The target is a bacterial thiol peroxidase.

Target sequence: MNTVTFKGTTMHLSGNQPAVGQKAPDFTLTATDMSPKGLKDFAGKVLVLVSVPSLDTPVCDMEVRRFNKEAAALSDKVRIVAVSCDLPFAQARWCGAAGVSAVQTLSDYKEANFGKAYGVLINELHLLARTIFVVAPDGTLAYSQIVPEVAHEPDYAAALEAVKKLA

Starting binder sequence: QSPEELEERLLMAYIEEQSEQFREIEDADGDDAPELLAELIAKHREFMRLMRRFRRLARRRRRAGA

Co-folded model of the target and the binder:
Amino acid sequence: MNTVTFKGTTMHLSGNQPAVGQKAPDFTLTATDMSPKGLKDFAGKVLVLVSVPSLDTPVCDMEVRRFNKEAAALSDKVRIVAVSCDLPFAQARWCGAAGVSAVQTLSDYKEANFGKAYGVLINELHLLARTIFVVAPDGTLAYSQIVPEVAHEPDYAAALEAVKKLA
Amino acid sequence: QSPEELEERLLMAYIEEQSEQFREIEDADGDDAPELLAELIAKHREFMRLMRRFRRLARRRRRAGA
């Protein structure tokens, strides 16, 4: 997928998107304690990578709250990570205000290496498209969804079904 | 204040402003969104132009100092 829309305006993605069945691309994201995190930090878990343009918007807020709620019912072998280009401080502030504790936030603000490696960086804004990737415990990409219109919510049921097949 | 620290502060300020404007567009009626988005894209282009200039000047100063 080369493009998404935002309120009907075409935006262009950068990088190549990984195919389901391949090894998931690595990344270096920034946690709220400023430490670097990559795929190795989630080895042996089902990793759900949920990218959003910004946590401080209504659609992103609804999405991450939905995953935080669903996370409570999932196995402790599942990790749900929200990825955005928000600063780590802003992500921590948002989590505190929203009461989100089951979803971890990681920031791609510095160099957008997750966005580039997964081909979901919006070139025009340097923000991440709305996407879901599920990485199996062995590091294989098991599911992908790119929401074609950034202002729309993802298909939660399809993503959660893919997670259930692995956990 | 080092050039690296100044760059980080500029990036942080830009990201905060961009997030507020993106939220405004997400909330906007369909008629208003294209113009607001065009403004945001133009601001991003200008910010990237500024950062490239800043990085080029910082690189030249390091080379001149070496």
């Amino acid at each position: 997928m080369n493009t998404v829309t935002f309120k009907g305006t075409t935006m262009h993605l950068s990088g190549n998107q990984p195919a389901v069945g391949q090894k998931a691309p690595d990344f270096t994201l920034t946690a709220t304690d400023m430490s670097p995190k990559g795929l190795k930090d989630f080895a042996g878990k089902v990793l759900v990578l949920v990218s959003v343009p910004s946590l401080d918007t209504p659609v992103c807020d609804m999405e991450v709250r939905r995953f935080n709620k669903e996370a409570a019912a999932l196995s402790d072998k599942v990790r749900i990570v929200a990825v955005s280009c928000d600063l780590p401080f802003a992500q921590a502030r948002w989590c505190g205000a929203a009461g989100v504790s089951a979803v971890q936030t990681l920031s791609d603000y510095k160099e957008a290496n997750f966005g580039k490696a997964y081909g979901v960086l919006i070139n025009e804004l340097h923000l991440l498209a709305r996407t879901i990737f599920v990485v199996a415990p062995d590091g294989t990409l098991a599911y992908s969804q790119i929401v074609p219109e950034v202002a729309h919510e993802p298909d939660y049921a399809a993503a959660l079904e893919a997670v259930k097949k692995l956990a | 204040q080092s050039p690296e620290e100044l760059e980080e502060r500029l990036l942080m300020a830009y990201i905060e402003e961009q997030s507020e404007q993106f939220r405004e567009i997400e909330d906007a009626d369909g008629d208003d969104a294209p113009e607001l988005l065009a403004e945001l894209i133009a601001k991003h282009r200008e910010f990237m132009r500024l950062m490239r200039r800043f990085r080029r000047l910082a690189r030249r100063r390091r080379r001149a100092g070496a």

Every structure and every change in binding described here is a computed prediction, unchecked by measurement.

## Round 1

Q: In the binder's first helix, I15 rests against target L87 and Y109, while E26 hydrogen-bonds to target T57 and V59 and pairs with R130. Is this binder improved by I15W/E26F?

A: It appears not; predicted binding worsens. W15 adds target C85, and F26 trades those polar bonds for contact with P58 and A151. Binder E16 and S19 also lose polar links, perhaps because the bulky tryptophan shifts the helix. The starting design remains the incumbent, the best so far.

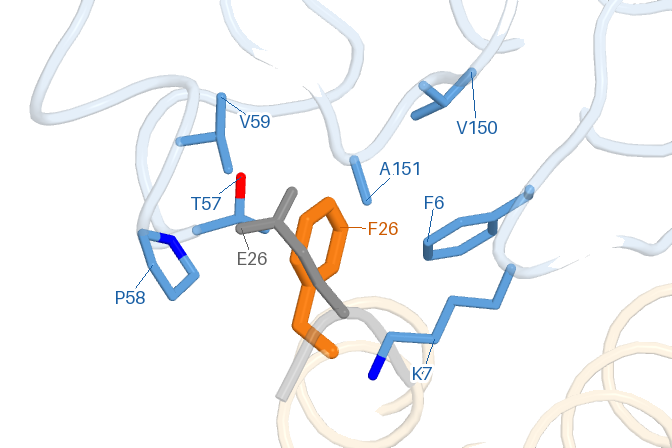
E26F beside target F6, T57, P58 and A151, with the old side chain gray, the new one orange and target residues blue. Here and below, any dashes link polar atoms that lie close in one sampled model; the text goes by what most predictions agree on, which may be fewer bonds.

## Round 2

Q: Binder S19 hydrogen-bonds to target D86, and E26 sits by target F6, T57 and V59. Please excuse the basic question, but what does S19A/E26F do to affinity?

A: It raises predicted affinity, and this variant becomes the incumbent. A19 only grazes target S54 and D86, while F26 lies against F6, T57, P58 and A151, a largely nonpolar patch that plausibly suits a ring. E26F appears in both rounds, so its companion matters: I15W may hurt, S19A may help, or both.

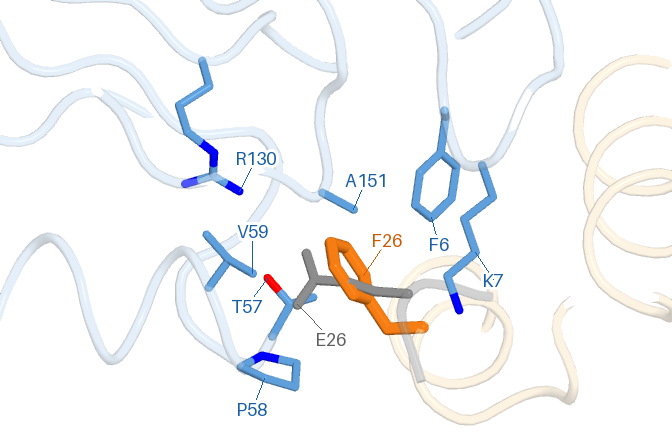
E26F among target F6, T57, P58, V59 and R130.

## Round 3

Q: Binder L11 touches target K110, F22 and F26 share target F6 and T57, and second-helix H44 meets target E124 through H126. Tell me whether L11W/F22T/F26V/H44Q gains or loses affinity.

A: It loses a great deal of predicted affinity. W11 reaches target H126 and Q44 bonds to the N123 backbone, but T22 gives up P53 and T57, and V26 gives up P58 and A151. Shrinking both rings probably hollows out the interface.

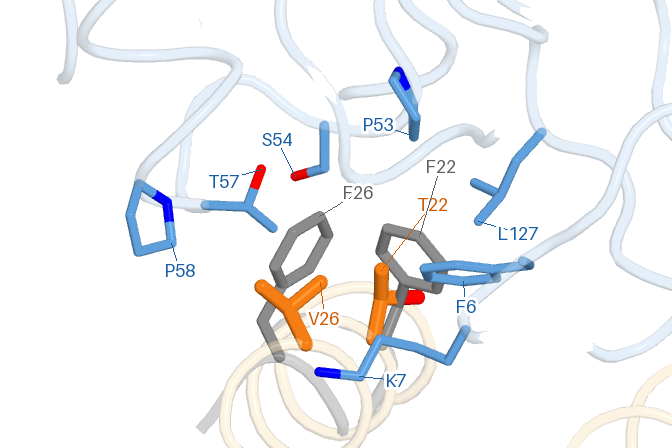
F26V and F22T near target F6, P53, T57, P58 and L127.

## Round 4

Q: Binder R23 forms a salt bridge with target D56, and A33 lies against target K7. Does R23N/A33K undermine what the incumbent does well?

A: Yes, the model suggests it does. N23 hardly reaches target D56, and K33 puts a positive charge beside target K7. Either the lost attraction or the new repulsion could be responsible.

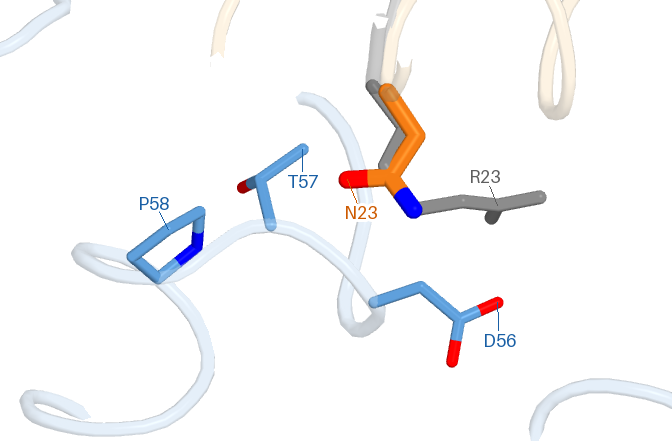
R23N beside target D56, T57 and P58.

## Round 5

Q: Binder E8 hydrogen-bonds to target Y109, and I41 leans on target E124 and L125. Suppose someone swapped in E8A/I41P. Would that be an upgrade?

A: No, a large predicted downgrade. Neither new residue holds a lasting target contact. Alanine cannot make the side-chain bond, and proline, lacking a backbone NH, may distort the second helix.

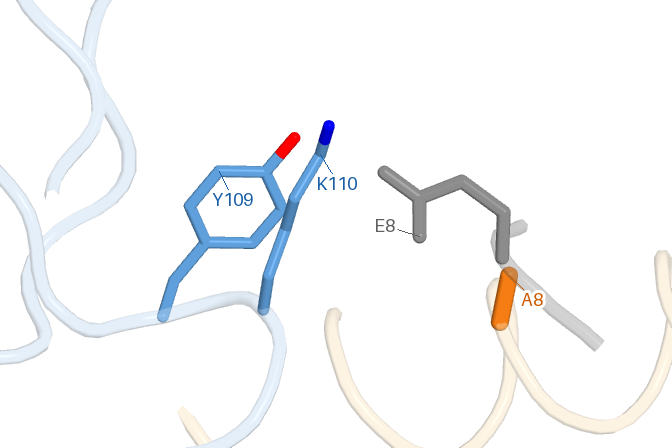
E8A beside target Y109 and K110.

## Round 6

Q: Binder F22 nestles among target F6, P53, T57 and L127, R23 pairs with target D56, and I41 and H44 cover target E124 and L125. Is F22M/R23T/I41N/H44Y something I'd regret ordering?

A: Probably; predicted binding gets far worse. The model cannot place this variant reliably, so its contacts are unknown. Disturbing both helices' contributions at once may be too much.

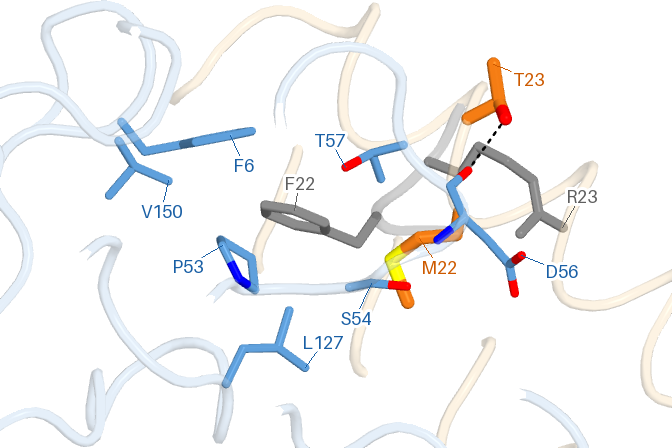
F22M and R23T near target F6, P53, D56, T57 and L127.

## Round 7

Q: Binder Q18 hydrogen-bonds to the backbone of target H126, a helical turn from F22 and its pocket around target F6 and L127. Is this binder improved by Q18E/F22H?

A: It appears not; computed binding worsens. E18 loses steady contact, and H22 keeps only target L127. Charged glutamate cannot donate a hydrogen bond as glutamine can, and histidine is probably too polar for the pocket.

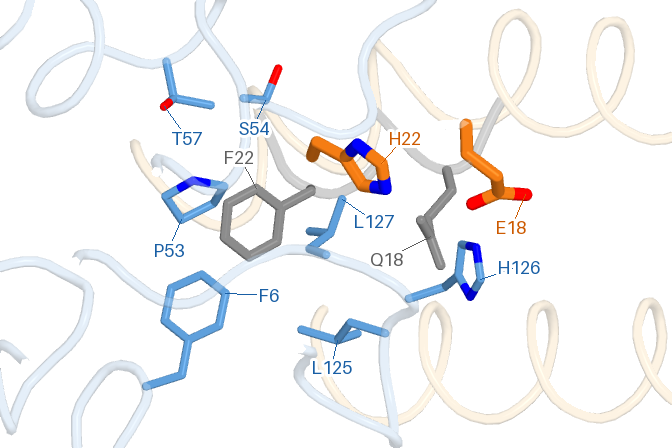
F22H and Q18E near target F6, P53, H126 and L127.

## Round 8

Q: Binder E16 touches target F89, P34 brushes target K7 and T9, L40 meets target L125, and L57 has no lasting partner. What does E16R/P34R/L40F/L57E do to affinity?

A: It leaves predicted affinity about where it was, so the incumbent stays. R16 moves to target L87, F40 adds L127, and R34 and E57 contribute little. Contacts lost elsewhere may offset these gains.

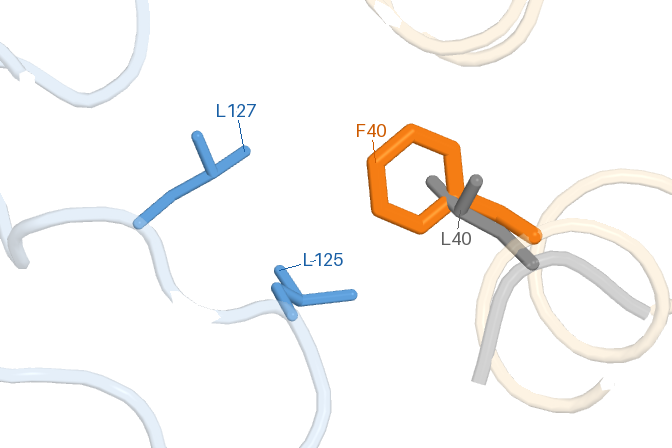
L40F beside target L125 and L127.

## Round 9

Q: Binder M12 touches target L87 and Y109, E16 touches target F89, Q18 bonds to target H126, and H44 spans target E124 through H126. Tell me whether M12Q/E16Q/Q18R/H44V gains or loses affinity.

A: It gains predicted affinity, and all these substitutions pass into the new incumbent. Q12 and Q16 flank target L87, R18 keeps the H126 backbone bond, and V44 sits against L125 and H126, with binder M48 also reaching H126. Uncharged neighbours may suit the two target leucines, though no single substitution can take the credit.

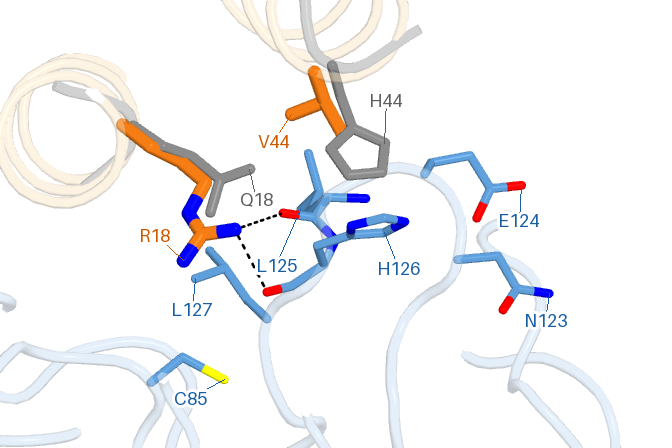
Q18R and H44V near target E124, L125, H126 and L127.

## Round 10

Q: Neither binder D27 nor R55 has a steady hold on the target. Does D27N/R55K undermine the incumbent?

A: No, it keeps pace in the predictions, without taking over. N27 and K55 are equally detached, which probably explains why these mild changes matter so little.

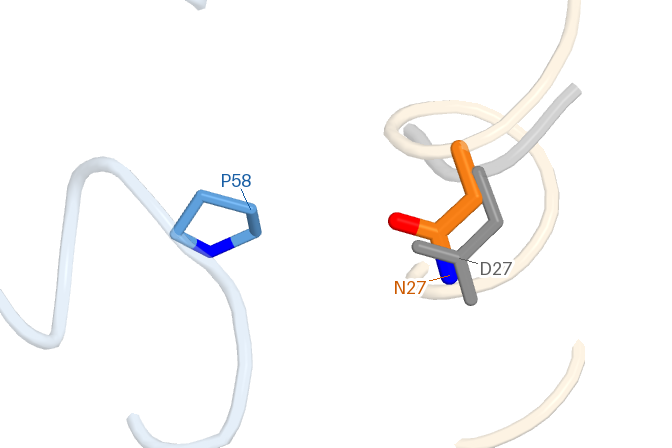
D27N near target P58.

## Round 11

Q: Binder I25 touches target F6 and K7 and makes a backbone hydrogen bond to K7, while R55 has no stable partner. Would swapping in I25V/R55K be an upgrade?

A: No, more of a wash in the model, and the incumbent stands. V25 drops its packing against target K7 but keeps F6 and the backbone bond. A slightly smaller hydrophobic residue seems sufficient.

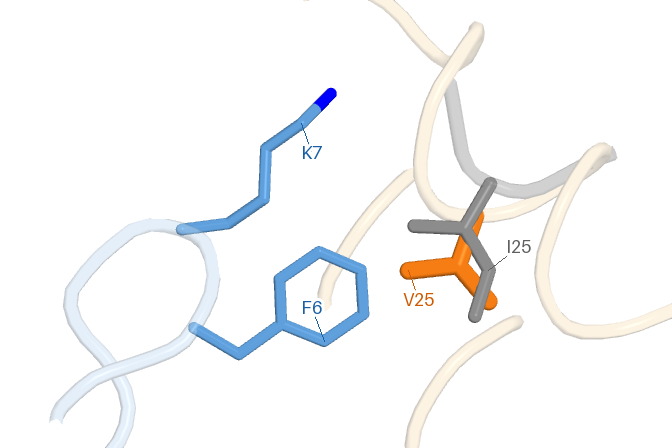
I25V beside target F6 and K7.

## Round 12

Q: Binder I25 and L37 share target F6, and L37 also touches target T9, M11 and L125. Is I25V/L37F something I'd regret ordering?

A: Probably; predicted binding gets worse. V25 behaves as before and F37 keeps leucine's partners, while binder I41 loses target M11. Since I25V seemed harmless in round 11, L37F is the likelier cause, perhaps through crowding.

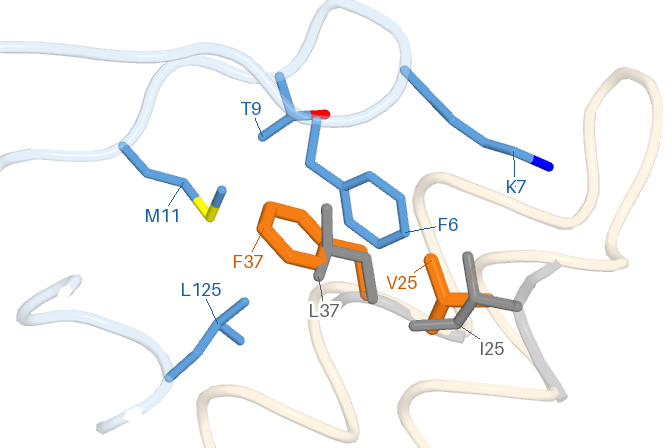
L37F and I25V near target F6, K7, T9, M11 and L125.

## Round 13

Q: Binder I25 adjoins target F6 and K7, and L40 rests on target L125. Is this binder improved by I25V/L40F?

A: It appears not; predicted binding hardly changes, and neither substitution is kept. V25 still meets target F6, and F40 still meets L125. As in round 8, position 40 seems to have room for a ring without profiting from it.

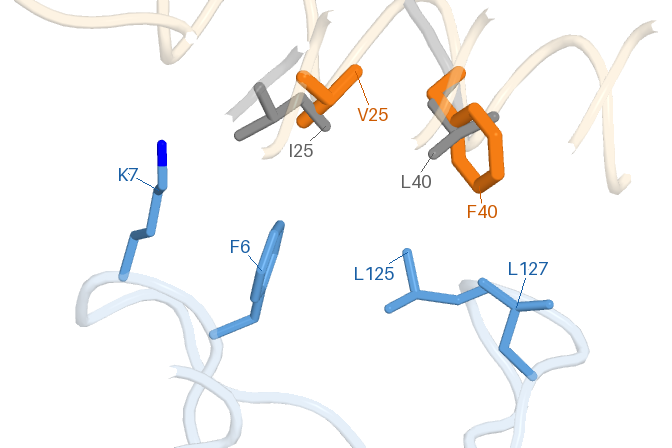
I25V and L40F near target F6, K7, L125 and L127.

## Round 14

Q: Binder Q12 borders target L87, and I25 lies against target F6 and K7. What does Q12E/I25E do to affinity?

A: It sharply reduces predicted affinity, and no dependable binding arrangement emerges. Both substitutions put a charge where a hydrophobic target side chain was covered. Shedding water there is likely costly, even with target K7 nearby.

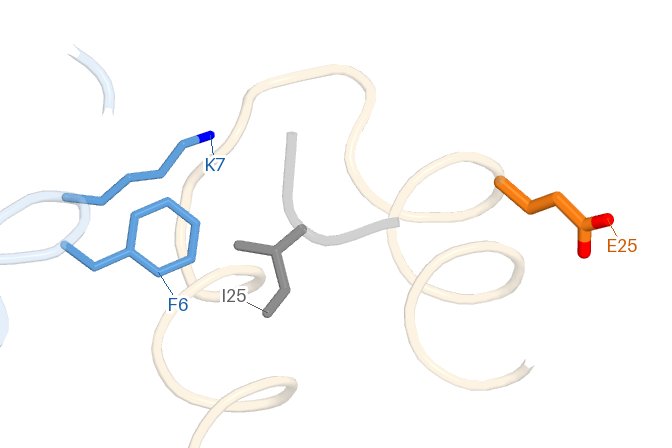
I25E near target F6 and K7, with the variant laid onto the earlier design's pose.

## Round 15

Q: Binder Q12 and I15 share target L87, R18 bonds to target H126, and F26 extends from target F6 to A151. Tell me whether Q12Y/I15V/R18L/F26Y gains or loses affinity.

A: It loses heavily in the predictions. Y12 picks up target Y109, but V15 lets go of it, L18 forfeits the H126 bond, and Y26 leaves A151. Several weakened contacts probably add up.

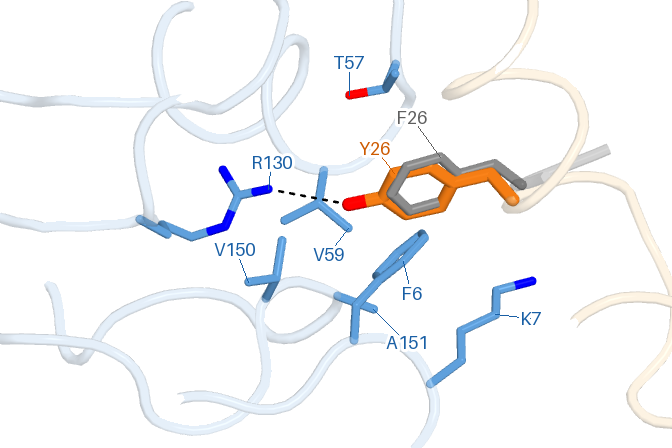
F26Y near target F6, T57, V59 and A151.

## Round 16

Q: Binder E8 hydrogen-bonds to target Y109, and F26 covers target F6, T57, P58 and A151. Does E8M/F26Y undermine the incumbent?

A: Yes, predicted binding suffers. M8 touches target Y109 without the hydrogen bond, while Y26 keeps its partners and adds V59. The missing bond, also lost in round 5, is a plausible cause, though the added hydroxyl could contribute.

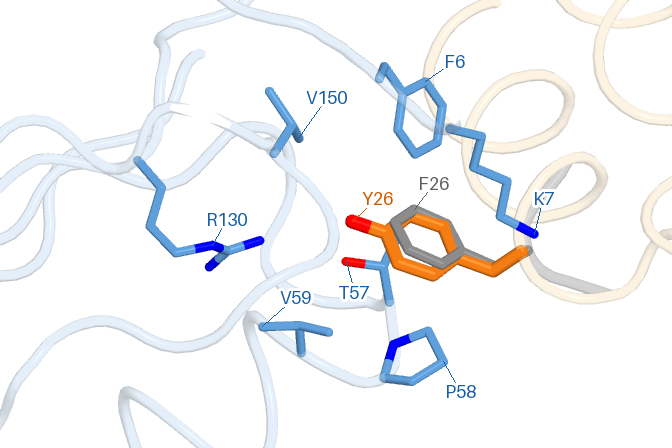
F26Y near target F6, T57, P58 and V59.

## Round 17

Q: Binder L11 lies against target Y109, and F22 touches target F6, P53, S54, T57, L125 and L127. Suppose someone swapped in L11Q/F22L. Would that be an upgrade?

A: No, a predicted downgrade. Q11 trades packing for a bond to the backbone of target Y109, and L22 no longer reaches S54 or L125. Leucine probably fills this pocket less completely than phenylalanine.

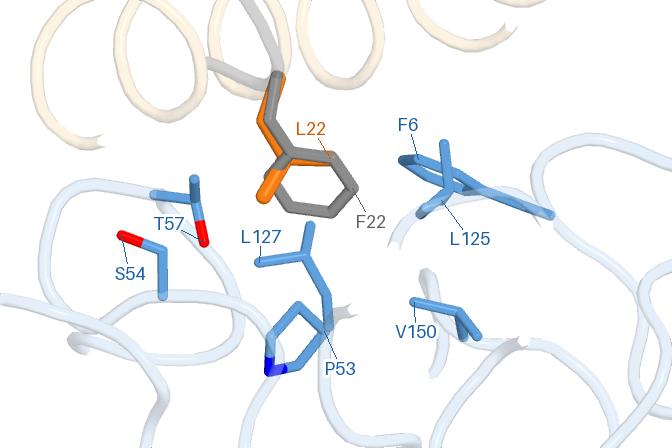
F22L among target F6, P53, S54, T57, L125 and L127.

## What the target wants

The best design overall comes from round 9. It carries M12Q/E16Q/Q18R/S19A/E26F/H44V and is predicted to bind far better than the start, with a confidently modelled interface.

Final sequence: QSPEELEERLLQAYIQERAEQFREIFDADGDDAPELLAELIAKVREFMRLMRRFRRLARRRRRAGA

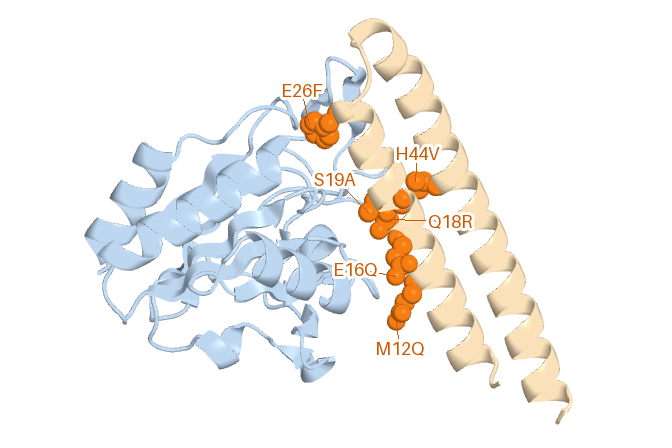
The final complex, with the target pale blue, the binder pale orange and side chains that differ from the start as orange spheres.

The predictions favor phenylalanines at binder positions 22 and 26, covering the surface around target F6, P53, T57, P58 and L127. Every variant replacing either ring fares worse, although each also carries other substitutions. Around them, the model favors isoleucine or valine at 25, leucine at 37, and hydrophobic residues at 40, 41 and 44 along target E124 through H126.

Further along the first helix, it favors a hydrogen-bond donor at 18 for the target H126 backbone, I15 and uncharged neighbours around target L87, and L11 and a hydrogen-bonding E8 at target Y109. Binder R23 is best kept near target D56, while positions 27 and 55 tolerate mild changes.

The predictions argue against extra bulk at binder positions 15 and 37, glutamate at 12, 18 or 25, a positive charge at 33 beside target K7, and proline at 41. Most of these warnings are inferred from combined substitutions.